Engineer: The target is the XisI protein from Runella: MEKLKQYQTILCELVENFAQTPFSVQPNLENQAITDTVHNHFQVVTLGWENNKFVFETVLHFDIKDGKIWIQQNWTDILIDEELIRRGVNKEDIILGFLPPYAREYAQLTA

The starting binder is a nanobody: QVQLQESGGGLVQPGGSLRLSCAASGTTVSDSALGWYRQAPGKERELVASITPRSLTKYAESVEGRFTISRDNVKNTLYLQMNSLKPEDTAMYYCRDFQLQSWGQGTQVTVSS

In silico complex, binder last:
Amino acid sequence: MEKLKQYQTILCELVENFAQTPFSVQPNLENQAITDTVHNHFQVVTLGWENNKFVFETVLHFDIKDGKIWIQQNWTDILIDEELIRRGVNKEDIILGFLPPYAREYAQLTA
Amino acid sequence: QVQLQESGGGLVQPGGSLRLSCAASGTTVSDSALGWYRQAPGKERELVASITPRSLTKYAESVEGRFTISRDNVKNTLYLQMNSLKPEDTAMYYCRDFQLQSWGQGTQVTVSS
């Protein structure tokens, strides 16, 4: 219970802080934080117009499953694994969901 | 195993141009969020440019309008076209896959008269 609330708080703060970062060069783009603490989905989407093209893409997505944080997508320059650890996430609780099942556990990759 | 190999660095005069290349293996550049970083001596590594699989690009303010990131999906290669080079662009340049946390070896760019 306490760890779940801690991880929810960390993820909410992370995605909200990222979404508040303005686009200095691309003023028609914005980031939107979308959080669901009931089902434990946390994401940022980037959307808007750039060079006559409509952009709509998920750039960050996390889930909490069974006490672990799943990084499902990171298309940003953030070192997400290091940032989560800095904010207090145990490295054994980090799962790289975008990797094949046999290679997902972050702690094994950094040992 | 993902491997990234940078090339194209060198010595150039101010105002000159270079094109850096990052050849990738073990990953597909069309499906990856990729970036170029640089590190000057005594400084931290900084993001210079990035590109997503759907071709959303981002640039550091210091290089906006002078540098262009692109990729060639046939050659599986990421590029950085650097124009109007300045002495402050002098650094070791690295390419990186954001999800796989993979870095290349780096290629040196030196801008001096």

Numbering runs sequentially along each chain, not by an antibody scheme. How does the binder sit?

Analyst: The structures are all computed, and each effect comes from comparing predicted interfaces rather than from measurement. The binder's A33 and P53 rest against the target's loop residue W75. In CDR2, T52 hydrogen-bonds to target E57, L56 lies against target T46 and E57, and the T57 backbone bonds to target Q26. In CDR3, F98 covers target T76 and D77, Q99 bonds to the target's N74 backbone, and Q101 to target D81. Framework residues L47 and E64 touch target D77 and V25. This design is our first reference.

Engineer: I'm considering a candidate with S to G at position 55 and Q to D at position 99. Does it bind better or worse?

Analyst: Worse; predicted binding drops. In the reference, S55 only grazes target K53, while Q99 bonds to the target's N74 backbone and leans on target F98. The candidate has no reliable placement. Aspartate is shorter and cannot donate a hydrogen bond, and glycine loosens a loop, so either could be responsible.

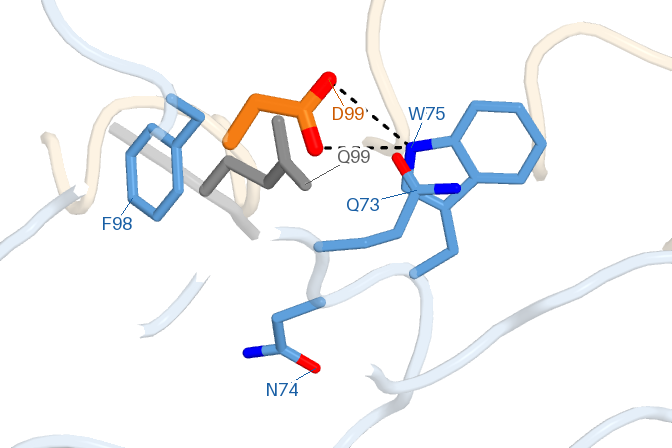
Q to D at position 99 near target N74, W75 and F98, with the old side chain gray, the new one orange and the target blue. Only one of the repeated predictions is pictured each time, with dashes for its possible hydrogen bonds; the text follows the consensus of the predictions, so the two can differ.

Engineer: Does F to S at position 98 cost us any binding?

Analyst: Yes, the prediction loses binding. The binder's ring lies over target T76 and D77, and with serine the model cannot settle on a pose. A small polar side chain probably leaves too much of that loop uncovered.

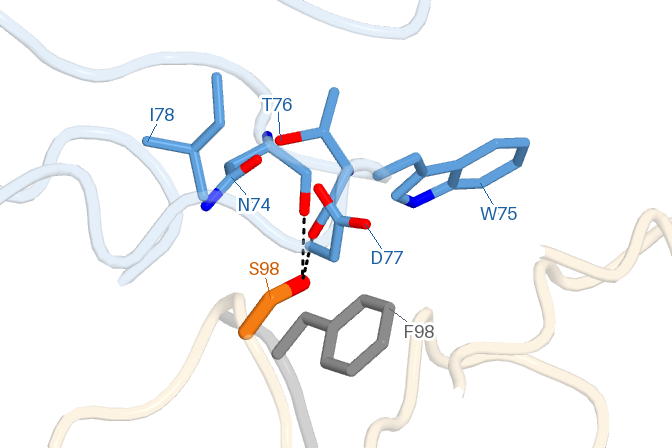
F to S at position 98, beside target W75, T76 and D77.

Engineer: Does L to D at position 56 disrupt the association?

Analyst: Yes, it is predicted to. Leucine sits against target T46 and E57, whereas the aspartate candidate finds no dependable pose. Its negative charge would be close to that of target E57, so repulsion is plausible.

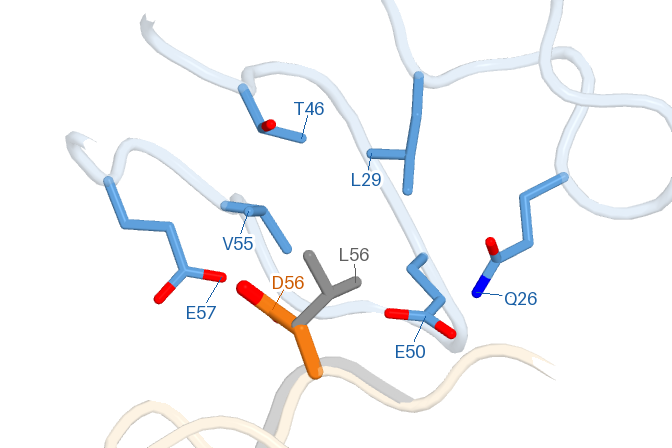
L to D at position 56, overlaid on the earlier design's pose, near target T46 and E57.

Engineer: Would A to V at position 33 bind better or worse?

Analyst: Worse, by the prediction. This CDR1 alanine touches target W75, and with valine the docking becomes uncertain. There may be no room for a branched side chain beside the tryptophan.

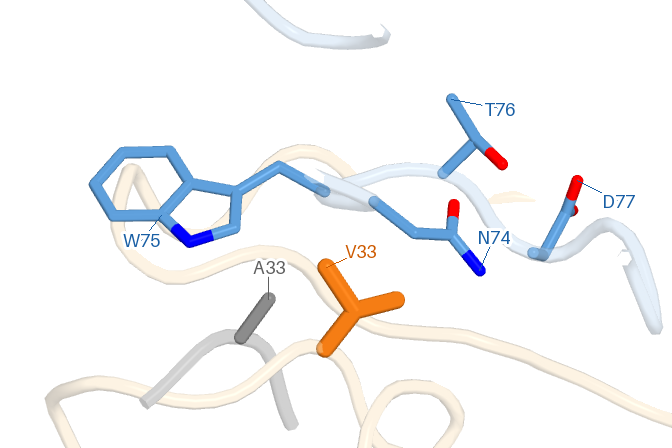
A to V at position 33, beside target W75 and T76.

Engineer: Is there a binding cost to R to A at position 54?

Analyst: No, it gains predicted binding and becomes the reference. Arginine only brushes target K53, F56 and E57. Alanine fits against target E57, and its backbone hydrogen-bonds to target K53 and E57. Removing a long, little-used side chain seems to let CDR2 come closer.

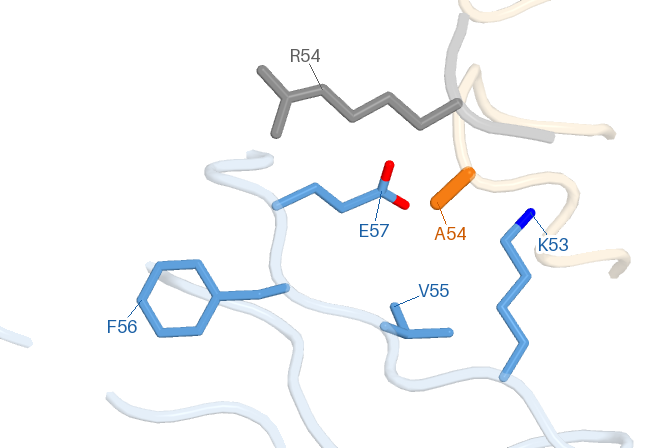
R to A at position 54, with target K53, F56 and E57.

Engineer: With A54 in place, does Q to H at position 99 disturb the association?

Analyst: Yes, the modelled association weakens. Histidine keeps glutamine's contacts with target N74 and F98, adds a hydrogen bond to target Q73 and touches target W75. Binder K58 also gains a salt bridge to target D77. However, binder A54, L100 and Q101 lose their links to target K53, F98 and D81, respectively. The ring may shift the binder enough to outweigh the gains.

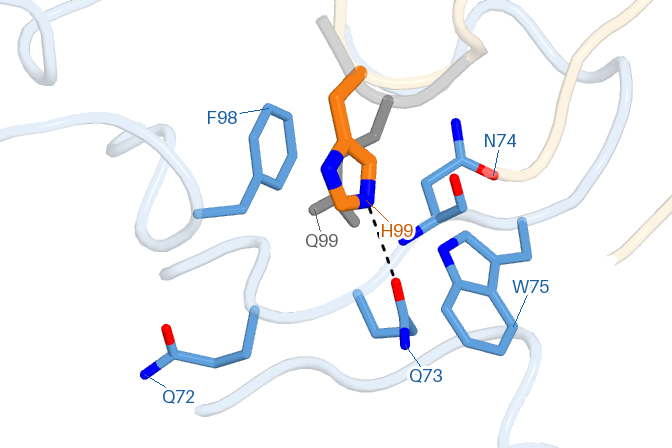
Q to H at position 99, among target Q73, N74, W75 and F98.

Engineer: Should I expect better or worse binding from S to H at position 55?

Analyst: Neither; the prediction is about the same. Both side chains merely skim target K53, and binder A54 loses its backbone bond to that residue with little apparent effect. We keep serine.

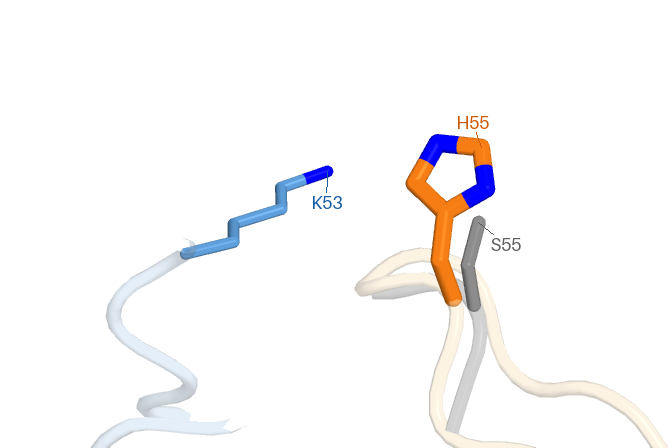
S to H at position 55, near target K53.

Engineer: Do we give up binding with Q to T at position 99?

Analyst: Yes, the predicted loss is large, and no convincing pose remains. Threonine is polar too, but short and branched, so it probably cannot span the distance to the target's N74 backbone and F98 as glutamine does.

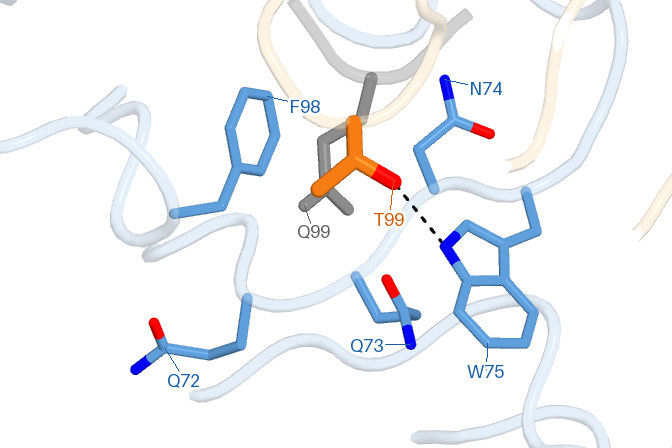
Q to T at position 99, near target N74, W75 and F98.

Engineer: Does T to S at position 57, together with Q to D at position 99, disrupt the association?

Analyst: Yes, severely in the model. The reference has the T57 backbone bonded to target Q26 and Q99 bonded to target N74, but this candidate cannot be placed with confidence. Aspartate at 99 also appears in the earlier pair that ranks worse, which makes it suspect, though neither candidate isolates it.

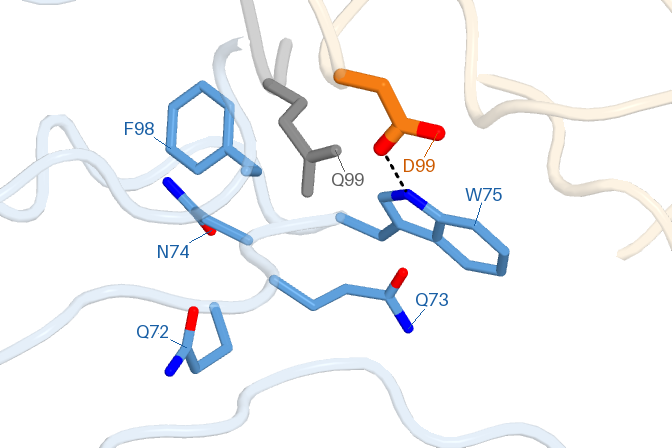
Q to D at position 99, with target Q73, N74 and F98.

Engineer: Is L to R at position 56 better or worse for binding?

Analyst: Far worse; computed binding falls sharply. In the current reference, this leucine rests on target L29, and with arginine the pose is unresolved. A long charged side chain may be a poor match for that hydrophobic neighbour in this arrangement of CDR2.

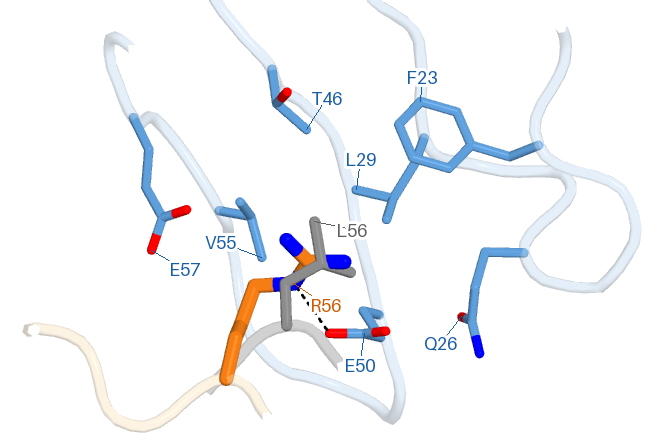
L to R at position 56, near target L29, T46 and E57.

Engineer: Does P to R at position 53 cost us anything?

Analyst: Yes, a great deal of predicted binding. Proline lies against target W75, while the arginine candidate has no trustworthy placement. Proline likely supplies both a compact nonpolar surface and a firm bend in CDR2, and arginine offers neither.

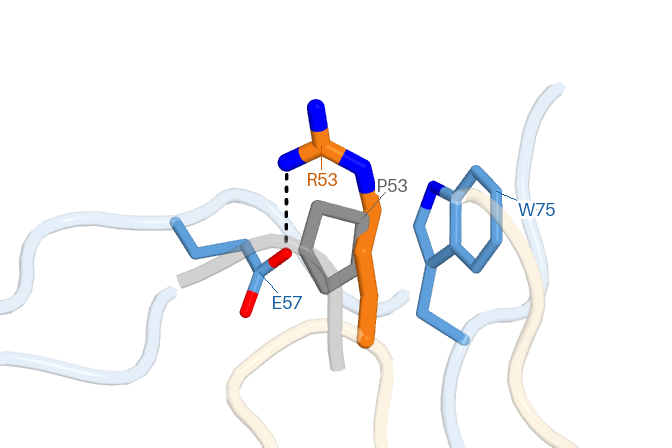
P to R at position 53, beside target E57 and W75.

Engineer: Does T to L at position 57 interfere with the association?

Analyst: No, the predicted association is much stronger, and this becomes the reference. Leucine keeps the backbone bond to target Q26 and also lays its side chain against that residue. The binder's S55 backbone now bonds to target Q26, its K58 forms a salt bridge with target D77, and its L56 moves from target L29 to F23. Binder T52 stops packing against target E57, and A54 loses its bond to target K53. The added nonpolar contact appears to reseat CDR2.

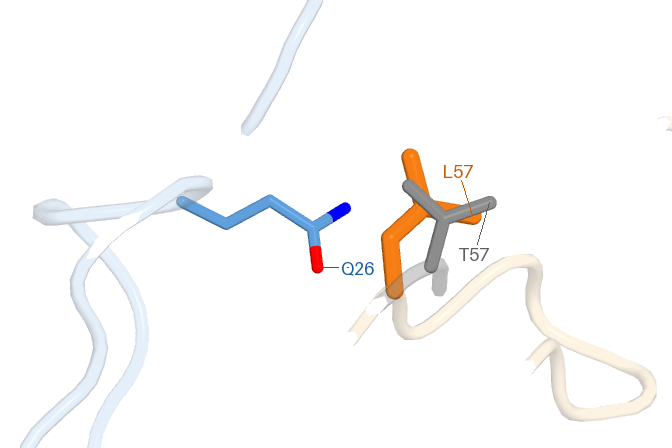
T to L at position 57, beside target Q26.

Engineer: From there, would L to R at position 57 bind better or worse?

Analyst: Far worse, as predicted by the model. The backbone bond to target Q26 survives, but the side-chain packing goes. So do binder S55's bond to target Q26, the K58 salt bridge and Q99's contact with target W75, while L56 returns to target L29. Length alone is evidently not enough; leucine's nonpolar shape seems to matter.

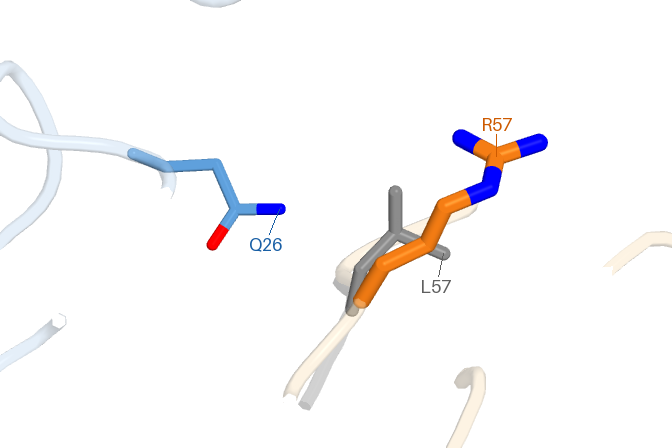
L to R at position 57, beside target Q26.

Engineer: What about L to T at position 57 with R to Y at position 96? Any cost?

Analyst: Yes, a large loss of predicted binding. Threonine retains only the backbone bond to target Q26. Binder S55 loses its bond there, and L56 slips from target T46 toward L29. In CDR3, R96 lightly touches target D77 and L79, whereas tyrosine makes no lasting contact. Undoing the leucine could explain the drop, but tyrosine's share is unknown.

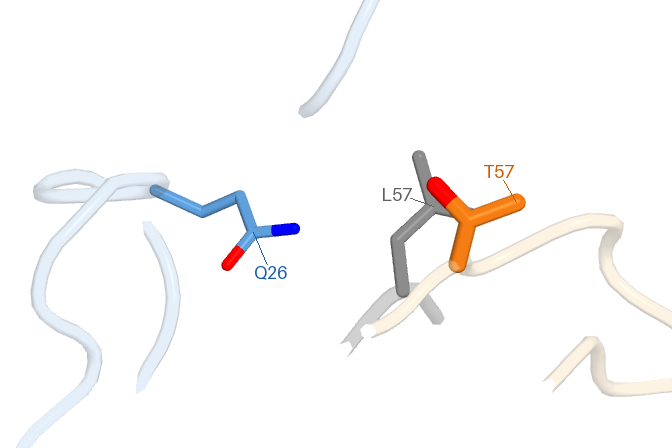
L to T at position 57, next to target Q26.

Engineer: Does T to N at position 28 disrupt the association?

Analyst: No, the modelled association is essentially unaffected. Neither side chain at this CDR1 position holds a contact with the target, so the reference keeps threonine.

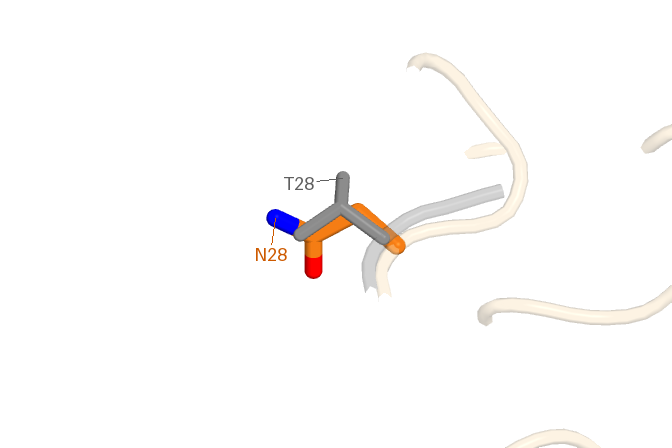
T to N at position 28, with no target residue close enough to be drawn.

Engineer: I'm weighing L to R at position 56 with F to L at position 98. Better or worse?

Analyst: Better; predicted binding improves, and this becomes the reference. Arginine keeps leucine's packing against target F23 and T46 and adds a hydrogen bond to T46. Binder L98 still covers target T76 but leaves D77, against which binder K58 now packs. Arginine at 56 fares much worse in the earlier candidate, so context matters. L57 may have moved it to a more suitable spot, or L98 may make the difference. Neither replacement can take the credit alone.

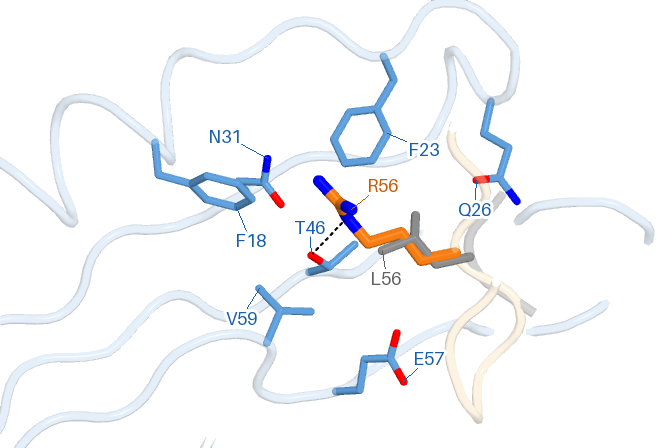
L to R at position 56, among target F23, Q26, T46 and E57.

Engineer: Which design comes out best overall?

Analyst: That candidate, which carries A54, R56, L57 and L98: QVQLQESGGGLVQPGGSLRLSCAASGTTVSDSALGWYRQAPGKERELVASITPASRLKYAESVEGRFTISRDNVKNTLYLQMNSLKPEDTAMYYCRDLQLQSWGQGTQVTVSS

Its predicted binding is far better than the starting design's, and its modelled interface is confident.

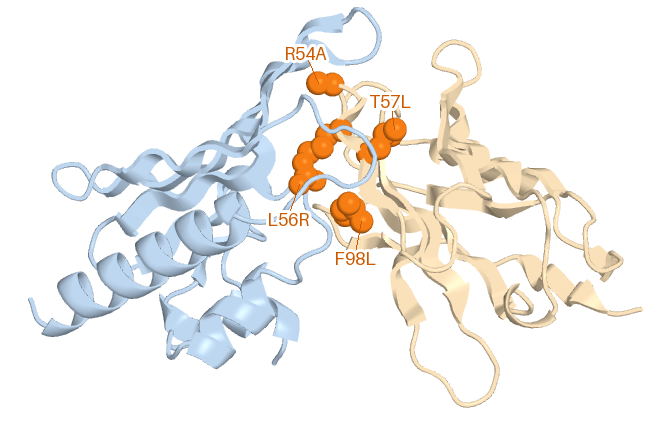
The whole final complex, with the target pale blue, the binder pale orange and the side chains that differ from the start as orange spheres.

Engineer: What does this target want from a binder?

Analyst: The predictions favor a closely fitted CDR2. That means a small side chain at 54, letting the backbone reach target E57, and leucine at 57 against target Q26, with K58 pairing with target D77. Around target W75, they favor compact nonpolar residues, A33 and P53. In CDR3, they favor a sizeable hydrophobic residue at 98 over target T76, and glutamine at 99 reaching the target's N74 backbone. Position 56 takes leucine, or arginine in the company of L57 and L98. The replacements tried at 28 and 55 make little difference.

The predictions argue against more bulk at 33, arginine at 53 or 57, aspartate at 56, serine at 98, and histidine, threonine or probably aspartate at 99.